Mutational analysis of a minibinder against a nuclear transport factor 2 family protein

The target is a nuclear transport factor 2 family protein from a Dehalococcoidia bacterium.

Target sequence: MSQDEDRIAMLRRLYEAFNRRDIDAVLPMLTEDIDWPNMMERTRAVGHDEVRAYWEYQFTQVSPNVEPVAFEIDEDRVLVAVHQVIRALDGSIRSNTHIAHAYAFDGPLIASMHVYANMDDAWAGED

Starting binder sequence: SFIEEIDKLLEEGDIEEAVEKMKKLPQEEQNDIVDILLKEYQKDGTKEAKKKERNLYKVIKIINKNPEIV

Folding the sequences together gives this model.
Amino acid sequence: MSQDEDRIAMLRRLYEAFNRRDIDAVLPMLTEDIDWPNMMERTRAVGHDEVRAYWEYQFTQVSPNVEPVAFEIDEDRVLVAVHQVIRALDGSIRSNTHIAHAYAFDGPLIASMHVYANMDDAWAGED
Amino acid sequence: SFIEEIDKLLEEGDIEEAVEKMKKLPQEEQNDIVDILLKEYQKDGTKEAKKKERNLYKVIKIINKNPEIV
């Protein structure tokens, strides 16, 4: 079983856990100094405590569901095409879109994540 | 079918026409079609499927200006 296959399998589990709001299942997949996007405030969350706080806050404001649809490998990065549906807490749809996530790995753990408008931008590293 | 029309346009690299046709649909239907096509192209994995996948990402970029993201 290759490192690439292990990383993709981990990311599938990450999205499943996130979609069920299981923050405790996700944090062990992240490095201690994880650099994660805070898209709601247009800043970065650094480290497990900040990522947890961001996700807890996010779930009080909206109900996201993020489904991975396609994966591409770029050395120690895994690029993911995702279908993101954001619902308001009353269930109405606020956003239904396809975007890309870029995960940089440090060995078996995720060291950073960045969001791009699409897979081509993720490859290029453009925002 | 409509999906077959989009698939053909992606094969031909006709991004602008694909965008025009996709935009006539409700956004939910647009995203369902994208899901179907991306999954099919990823599963196929051929050189032709990868080309269509790249073209689909170009369509998505044009359609999805300024989406709400979390």
């Amino acid at each position: 079983m290759s490192q690439d296959e292990d990383r993709i399998a981990m990311l599938r589990r990450l999205y499943e856990a996130f979609n069920r709001r299981d923050i405790d299942a996700v944090l062990p997949m992240l490095t201690e100094d994880i650099d994660w996007p805070n898209m709601m405030e247009r800043t970065r969350a650094v480290g497990h405590d900040e990522v947890r706080a961001y996700w807890e806050y996010q779930f009080t404001q909206v109900s996201p569901n993020v489904e991975p649809v396609a994966f591409e490998i770029d050395e120690d990065r895994v690029l993911v095409a995702v279908h993101q549906v954001i619902r308001a807490l009353d269930g109405s749809i606020r956003s239904n879109t396809h975007i890309a996530h870029a995960y940089a790995f440090d060995g078996p753990l995720i060291a950073s994540m960045h969001v791009y408008a699409n897979m081509d931008d993720a490859w290029a590293g453009e925002d | 079918s409509f999906i077959e029309e989009i698939d053909k346009l992606l094969e031909e690299g006709d991004i602008e026409e694909a965008v025009e046709k996709m935009k006539k649909l409700p956004q939910e239907e647009q995203n369902d079609i994208v899901d179907i096509l991306l999954k099919e192209y990823q599963k196929d994995g051929t050189k032709e499927a990868k080309k269509k996948e790249r073209n689909l990402y170009k369509v998505i970029k044009i359609i999805n200006k300024n989406p709400e993201i979390v």

All structures and effects on binding described here are inferred by computation, and none has been measured.

The first mutant is Arg54Met/Ile69Trp. In the starting design, which is the initial template, binder Arg54 in helix 4 forms salt bridges with target Glu72 and Asp120, and binder Ile69 in the C-terminal loop lies against target Met39, Ile99 and Val115. Predicted affinity is far lower, and both mutations are dropped. No reliable binding mode emerges; lost charge pairing or the bulky indole could be responsible.

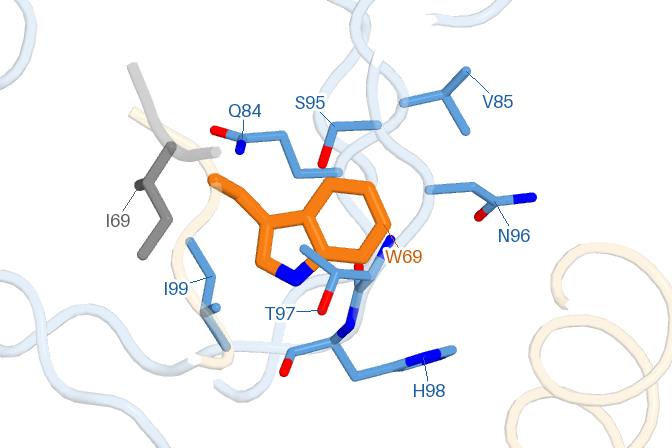
Ile69Trp overlaid on the template pose near target Gln84 and Ile99, with the old side chain gray, the new one orange and target residues blue. Only one of the repeated predictions is pictured each time, with dashes for its possible hydrogen bonds; some don't hold up in repeat predictions, and the text doesn't count them.

Ile60His changes a helix 4 residue that rests on target His98. This mutant is expected to be a much weaker binder and is discarded. Its placement is uncertain, but a polar ring may fit poorly where an aliphatic side chain sat.

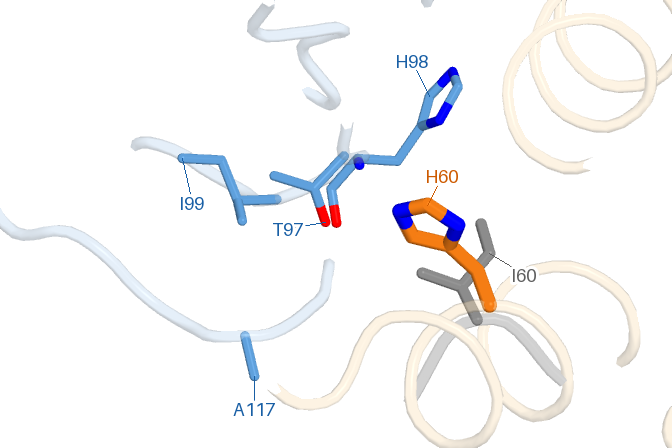
Ile60His overlaid on the template pose near target Thr97, His98 and Ile99.

Glu48Lys/Ile69Lys alters a helix 4 residue with no persistent target contact and the loop residue touching target Met39, Ile99 and Val115. Predicted affinity increases, and the mutant becomes the template. Binder Lys69 lies against target Met39, Val115 and Tyr116, and binder Pro67 gains contacts with target Ile99 and Ala117, although salt bridges to target Glu72 and Asp121 are lost. Better seating of the loop may explain the gain, but neither mutation can be credited alone.

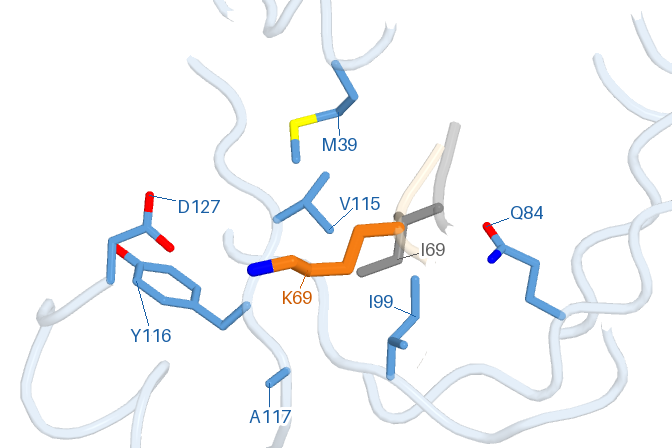
Ile69Lys with target Met39, Val115 and Tyr116.

In Tyr57Thr/Val70Ser, the original helix 4 tyrosine contacts target Ala81 and Met119, and the terminal valine contacts target Gln58 and Ile86. The pair underperforms severely in silico and is not kept. The binder cannot be placed with confidence, perhaps because both mutations remove nonpolar surface.

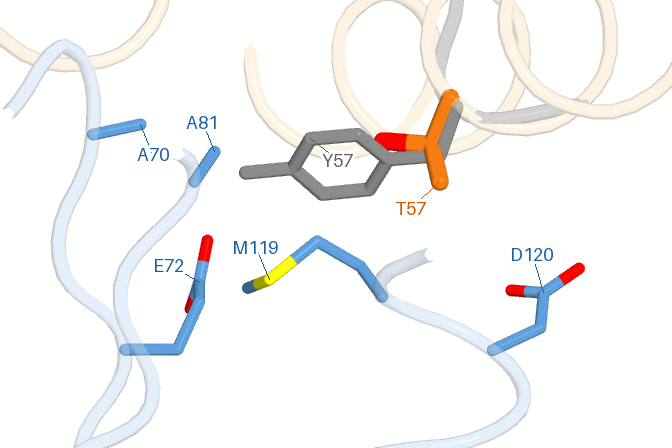
Tyr57Thr overlaid on the template pose near target Ala81 and Met119.

Val34Tyr/Leu38Val changes helix 3 residues that touch target His98 and Val69, respectively. Predicted affinity decreases sharply, so the template stands. No dependable complex is obtained. Tyrosine may crowd the histidine, or the shorter valine may fall short of its partner.

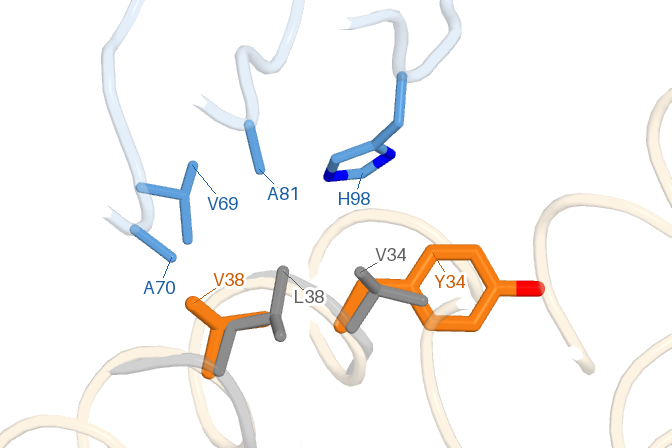
Val34Tyr/Leu38Val overlaid on the template pose near target Val69 and His98.

Val34Ile changes only the valine against target His98. The mutant is expected to be a stronger binder and is adopted as the template. Isoleucine keeps the same partner and no new contacts appear, so its extra carbon may simply fill the space more snugly.

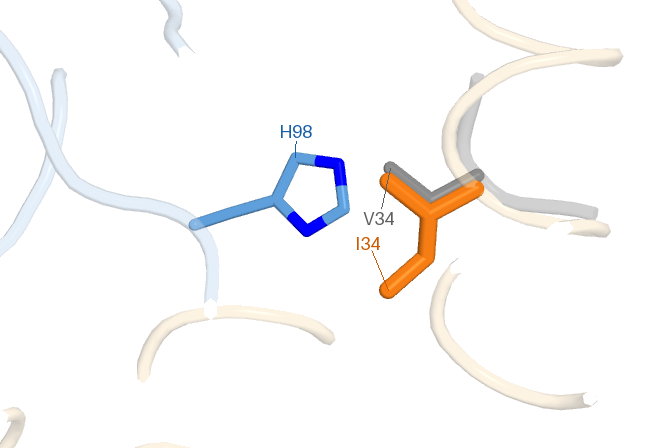
Val34Ile with target His98.

Glu28Ala/Ile60Val replaces residues in helices 3 and 4 that only graze target Asn96 and His98, respectively. Predicted affinity is lower, and the template is retained. Both contacts remain marginal. Elsewhere, binder Lys61 regains its salt bridge with target Asp121, while binder Gln42 loses its packing against target Phe71. These indirect shifts do not clearly explain the result.

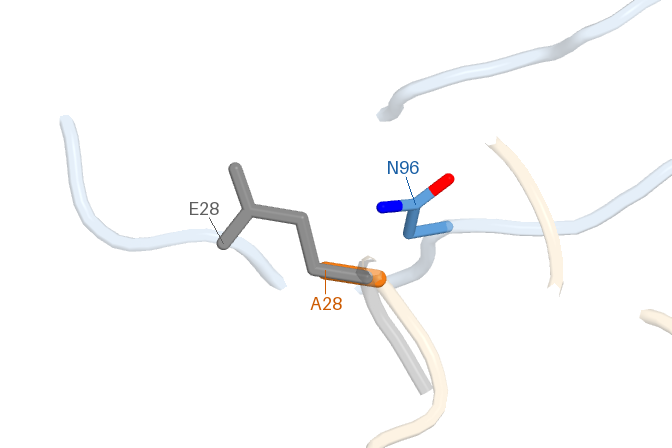
Glu28Ala with target Asn96.

Lys58Pro affects a helix 4 residue in glancing contact with target Asp120. The mutant strongly underperforms in silico and is rejected. It has no well-defined bound position, probably because proline, which cannot donate a backbone hydrogen bond, disrupts the helix.

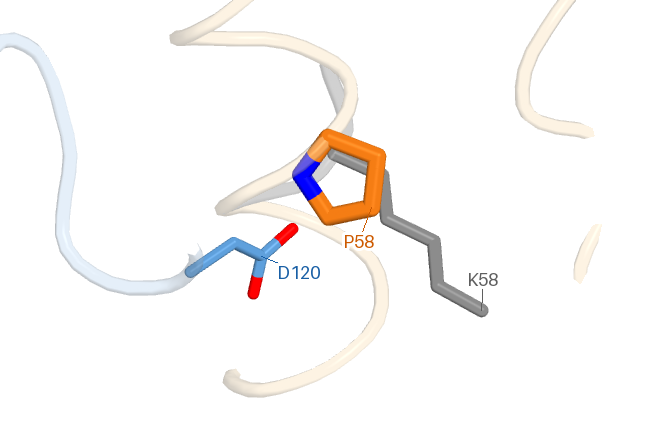
Lys58Pro with target Asp120.

Lys61Glu reverses the charge of a helix 4 residue lying against target Asn118. A much weaker binder is expected, and lysine stays. The glutamate sits near target Asp120, and binder Pro67 loses contact with target Thr97, Ile99 and Ala117. Repulsion from this acidic patch plausibly unsettles the loop as well.

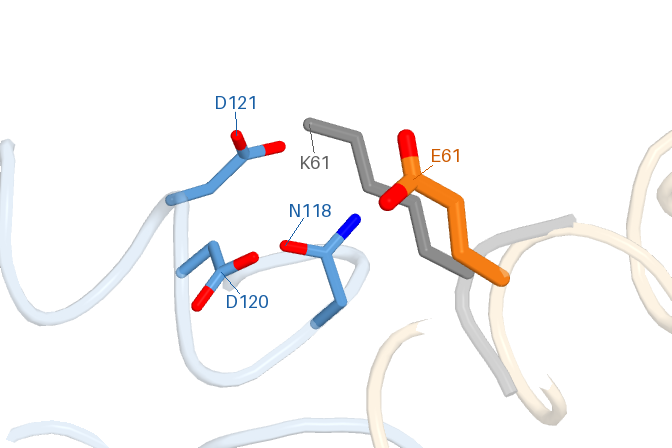
Lys61Glu with target Asn118, Asp120 and Asp121.

Tyr57Leu replaces the ring that contacts target Ala81 and Met119. Predicted affinity is far lower, leaving the template as it was. Leucine reaches only target Met119, and binder Asn31 no longer packs against target Asn96. Hydrophobicity alone therefore seems a poor substitute for the size and shape of tyrosine.

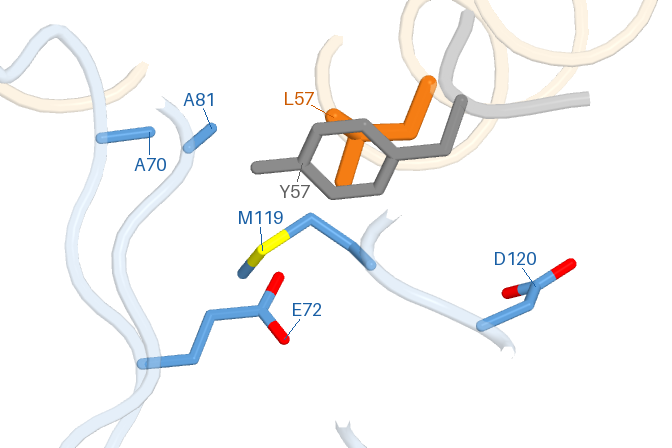
Tyr57Leu with target Glu72, Ala81 and Met119.

Glu53Gln changes a helix 4 glutamate that sits close to target Glu72. The mutant outperforms the template in silico and replaces it. Binder Gln53 hydrogen-bonds to target Glu72, while binder Arg54 recovers its salt bridge with that residue and meets target Trp123. The neutral amide likely turns repulsion into attraction with little change in size. This apparently outweighs binder Tyr57 leaving target Ala81 and binder Asp35 approaching the like-charged target Glu67.

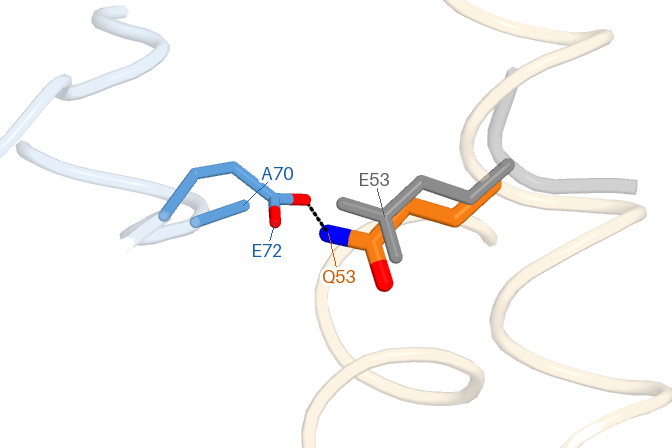
Glu53Gln with target Ala70 and Glu72.

Tyr57Asn substitutes a tyrosine that now hydrogen-bonds to target Glu72 and lies against both it and target Met119. Predicted affinity decreases, and tyrosine is kept. Asparagine holds only the methionine contact, and binder Arg54 loses target Glu72 and Trp123. The side chain is polar but probably too short to span this site.

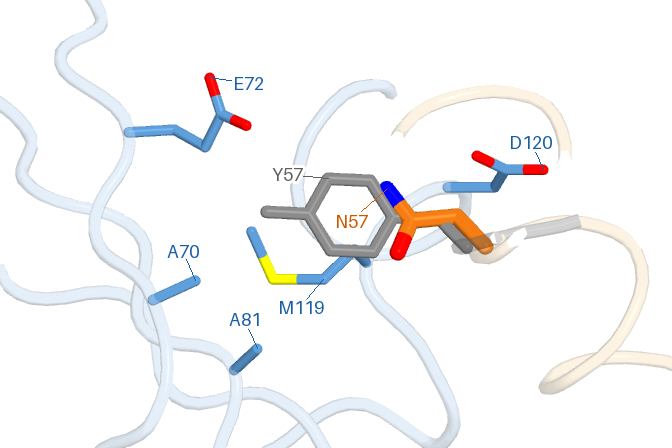
Tyr57Asn with target Glu72 and Met119.

Lys69Leu revisits the loop residue, now touching target Met39, Ile99, Val115 and Tyr116. Predicted affinity is essentially unchanged, and the template keeps lysine. Leucine preserves all these contacts except target Tyr116, suggesting that hydrocarbon packing matters more here than positive charge.

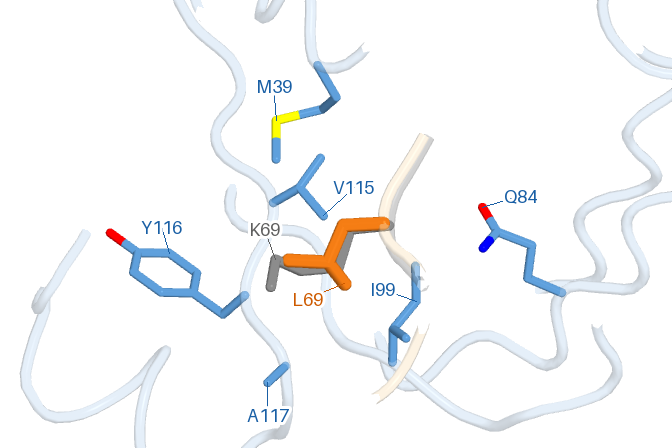
Lys69Leu with target Met39, Ile99, Val115 and Tyr116.

Gln42Thr alters a helix 3 residue that rests on target Ala70 and Phe71 and hydrogen-bonds to the latter's backbone. The mutant is expected to be a weaker binder and is set aside. Threonine merely brushes target Val69 and Ala70, and the salt bridge from binder Lys39 to target Glu67 disappears. Reaching the backbone of this strand likely takes the length of glutamine.

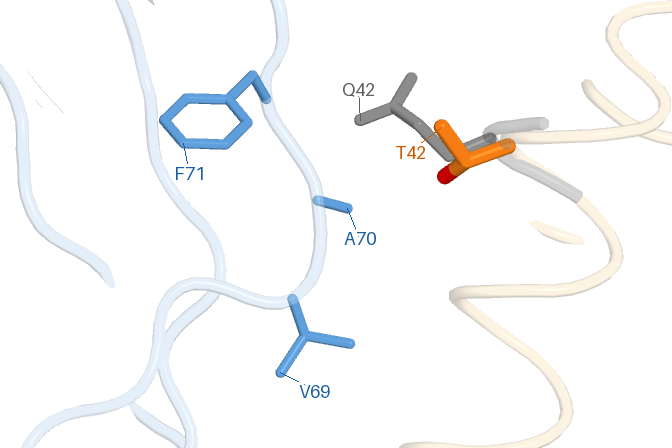
Gln42Thr with target Val69, Ala70 and Phe71.

Lys39Glu/Tyr57Pro replaces the helix 3 lysine that pairs with target Glu67 and touches target Val69, along with the tyrosine on target Glu72 and Met119. Predicted affinity decreases greatly, and neither mutation is retained. The new residues keep the valine and methionine contacts but lose both glutamates. Charge reversal and a proline within helix 4 could each contribute.

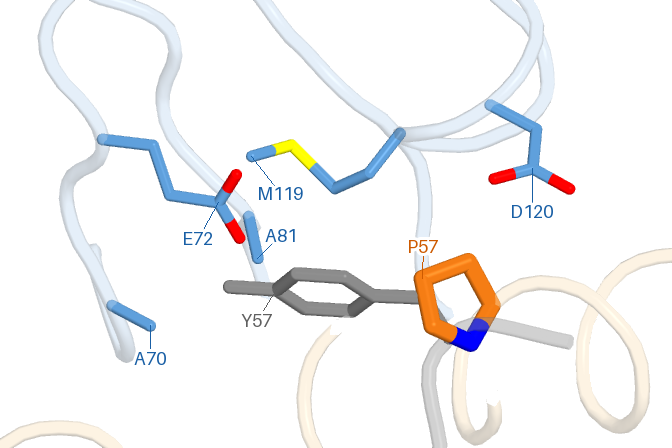
Tyr57Pro with target Glu72 and Met119.

In Gln27Tyr/Asn64Ser, the original helix 3 glutamine hydrogen-bonds to the backbone of target Asn96, and the loop asparagine to target Thr97. The mutant performs about as well as the template in silico and is not adopted. Serine makes only faint contact, but binder Tyr27 now hydrogen-bonds to target Thr97, which may offset the losses.

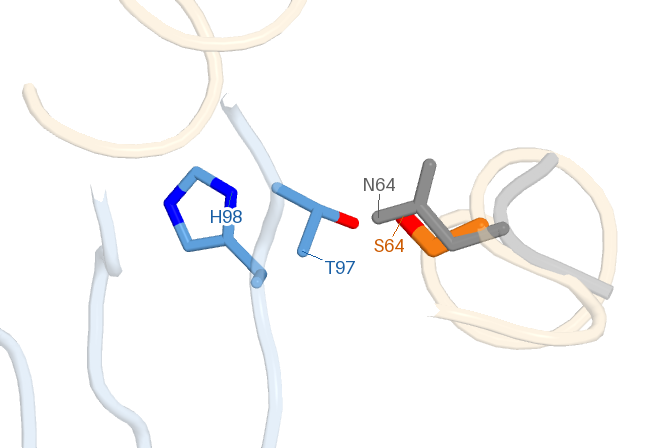
Asn64Ser with target Thr97 and His98.

Leu38Arg/Gln42Leu changes the helix 3 residues covering target Val69, Ala70 and Phe71. Predicted affinity is much lower, and the mutant is discarded. No trustworthy binding mode is found. Arginine brings charge to a nonpolar contact, and a leucine side chain cannot hydrogen-bond to the target backbone, so either may be at fault.

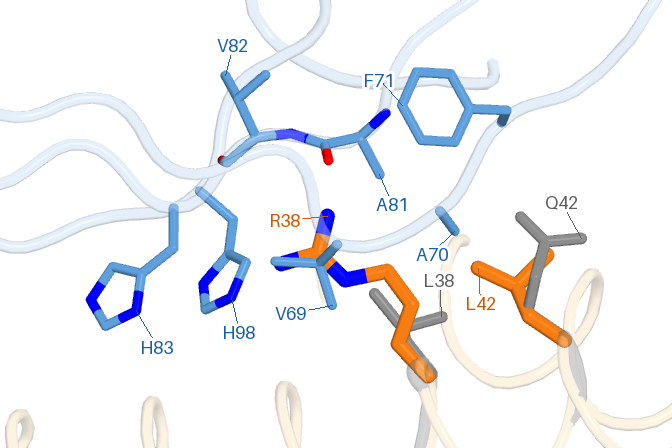
Leu38Arg/Gln42Leu overlaid on the template pose near target Val69, Ala70 and Phe71.

The best design overall is Val34Ile/Glu48Lys/Glu53Gln/Ile69Lys. Its predicted affinity is far higher than that of the starting design, and its interface is modelled with confidence.

Final binder sequence: SFIEEIDKLLEEGDIEEAVEKMKKLPQEEQNDIIDILLKEYQKDGTKKAKKKQRNLYKVIKIINKNPEKV

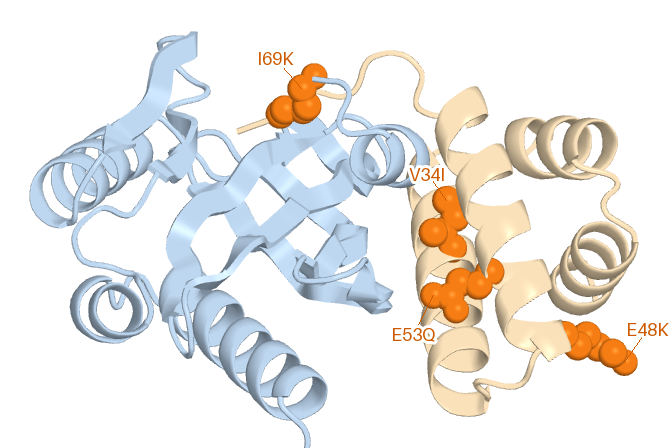
The final complex, with the target pale blue, the binder pale orange and side chains that differ from the start as orange spheres.

The predictions favor a binder whose helix 3 lays aliphatic side chains, Ile34 and Leu38, on target His98 and Val69. Polar residues surround them: binder Asn31 and Asp35 hydrogen-bond to target His98, binder Lys39 pairs with target Glu67, and the long amide of binder Gln42 reaches the backbone of target Phe71. Helix 4 faces the acidic target residues Glu72, Asp120 and Asp121, and does best with a neutral hydrogen-bond donor at binder position 53, tyrosine at 57 and positive charges at 54 and 61. In the binder's loop, position 69 accepts lysine or leucine against target Met39, Ile99 and Val115.

The predictions disfavor acidic residues at binder positions 53 and 61, smaller side chains at 42 and 57, histidine at 60 and proline within helix 4. The preferences at binder positions 38, 39 and 54 are less certain, as is any role for binder Lys48, because these sites are mutated only in combination with others.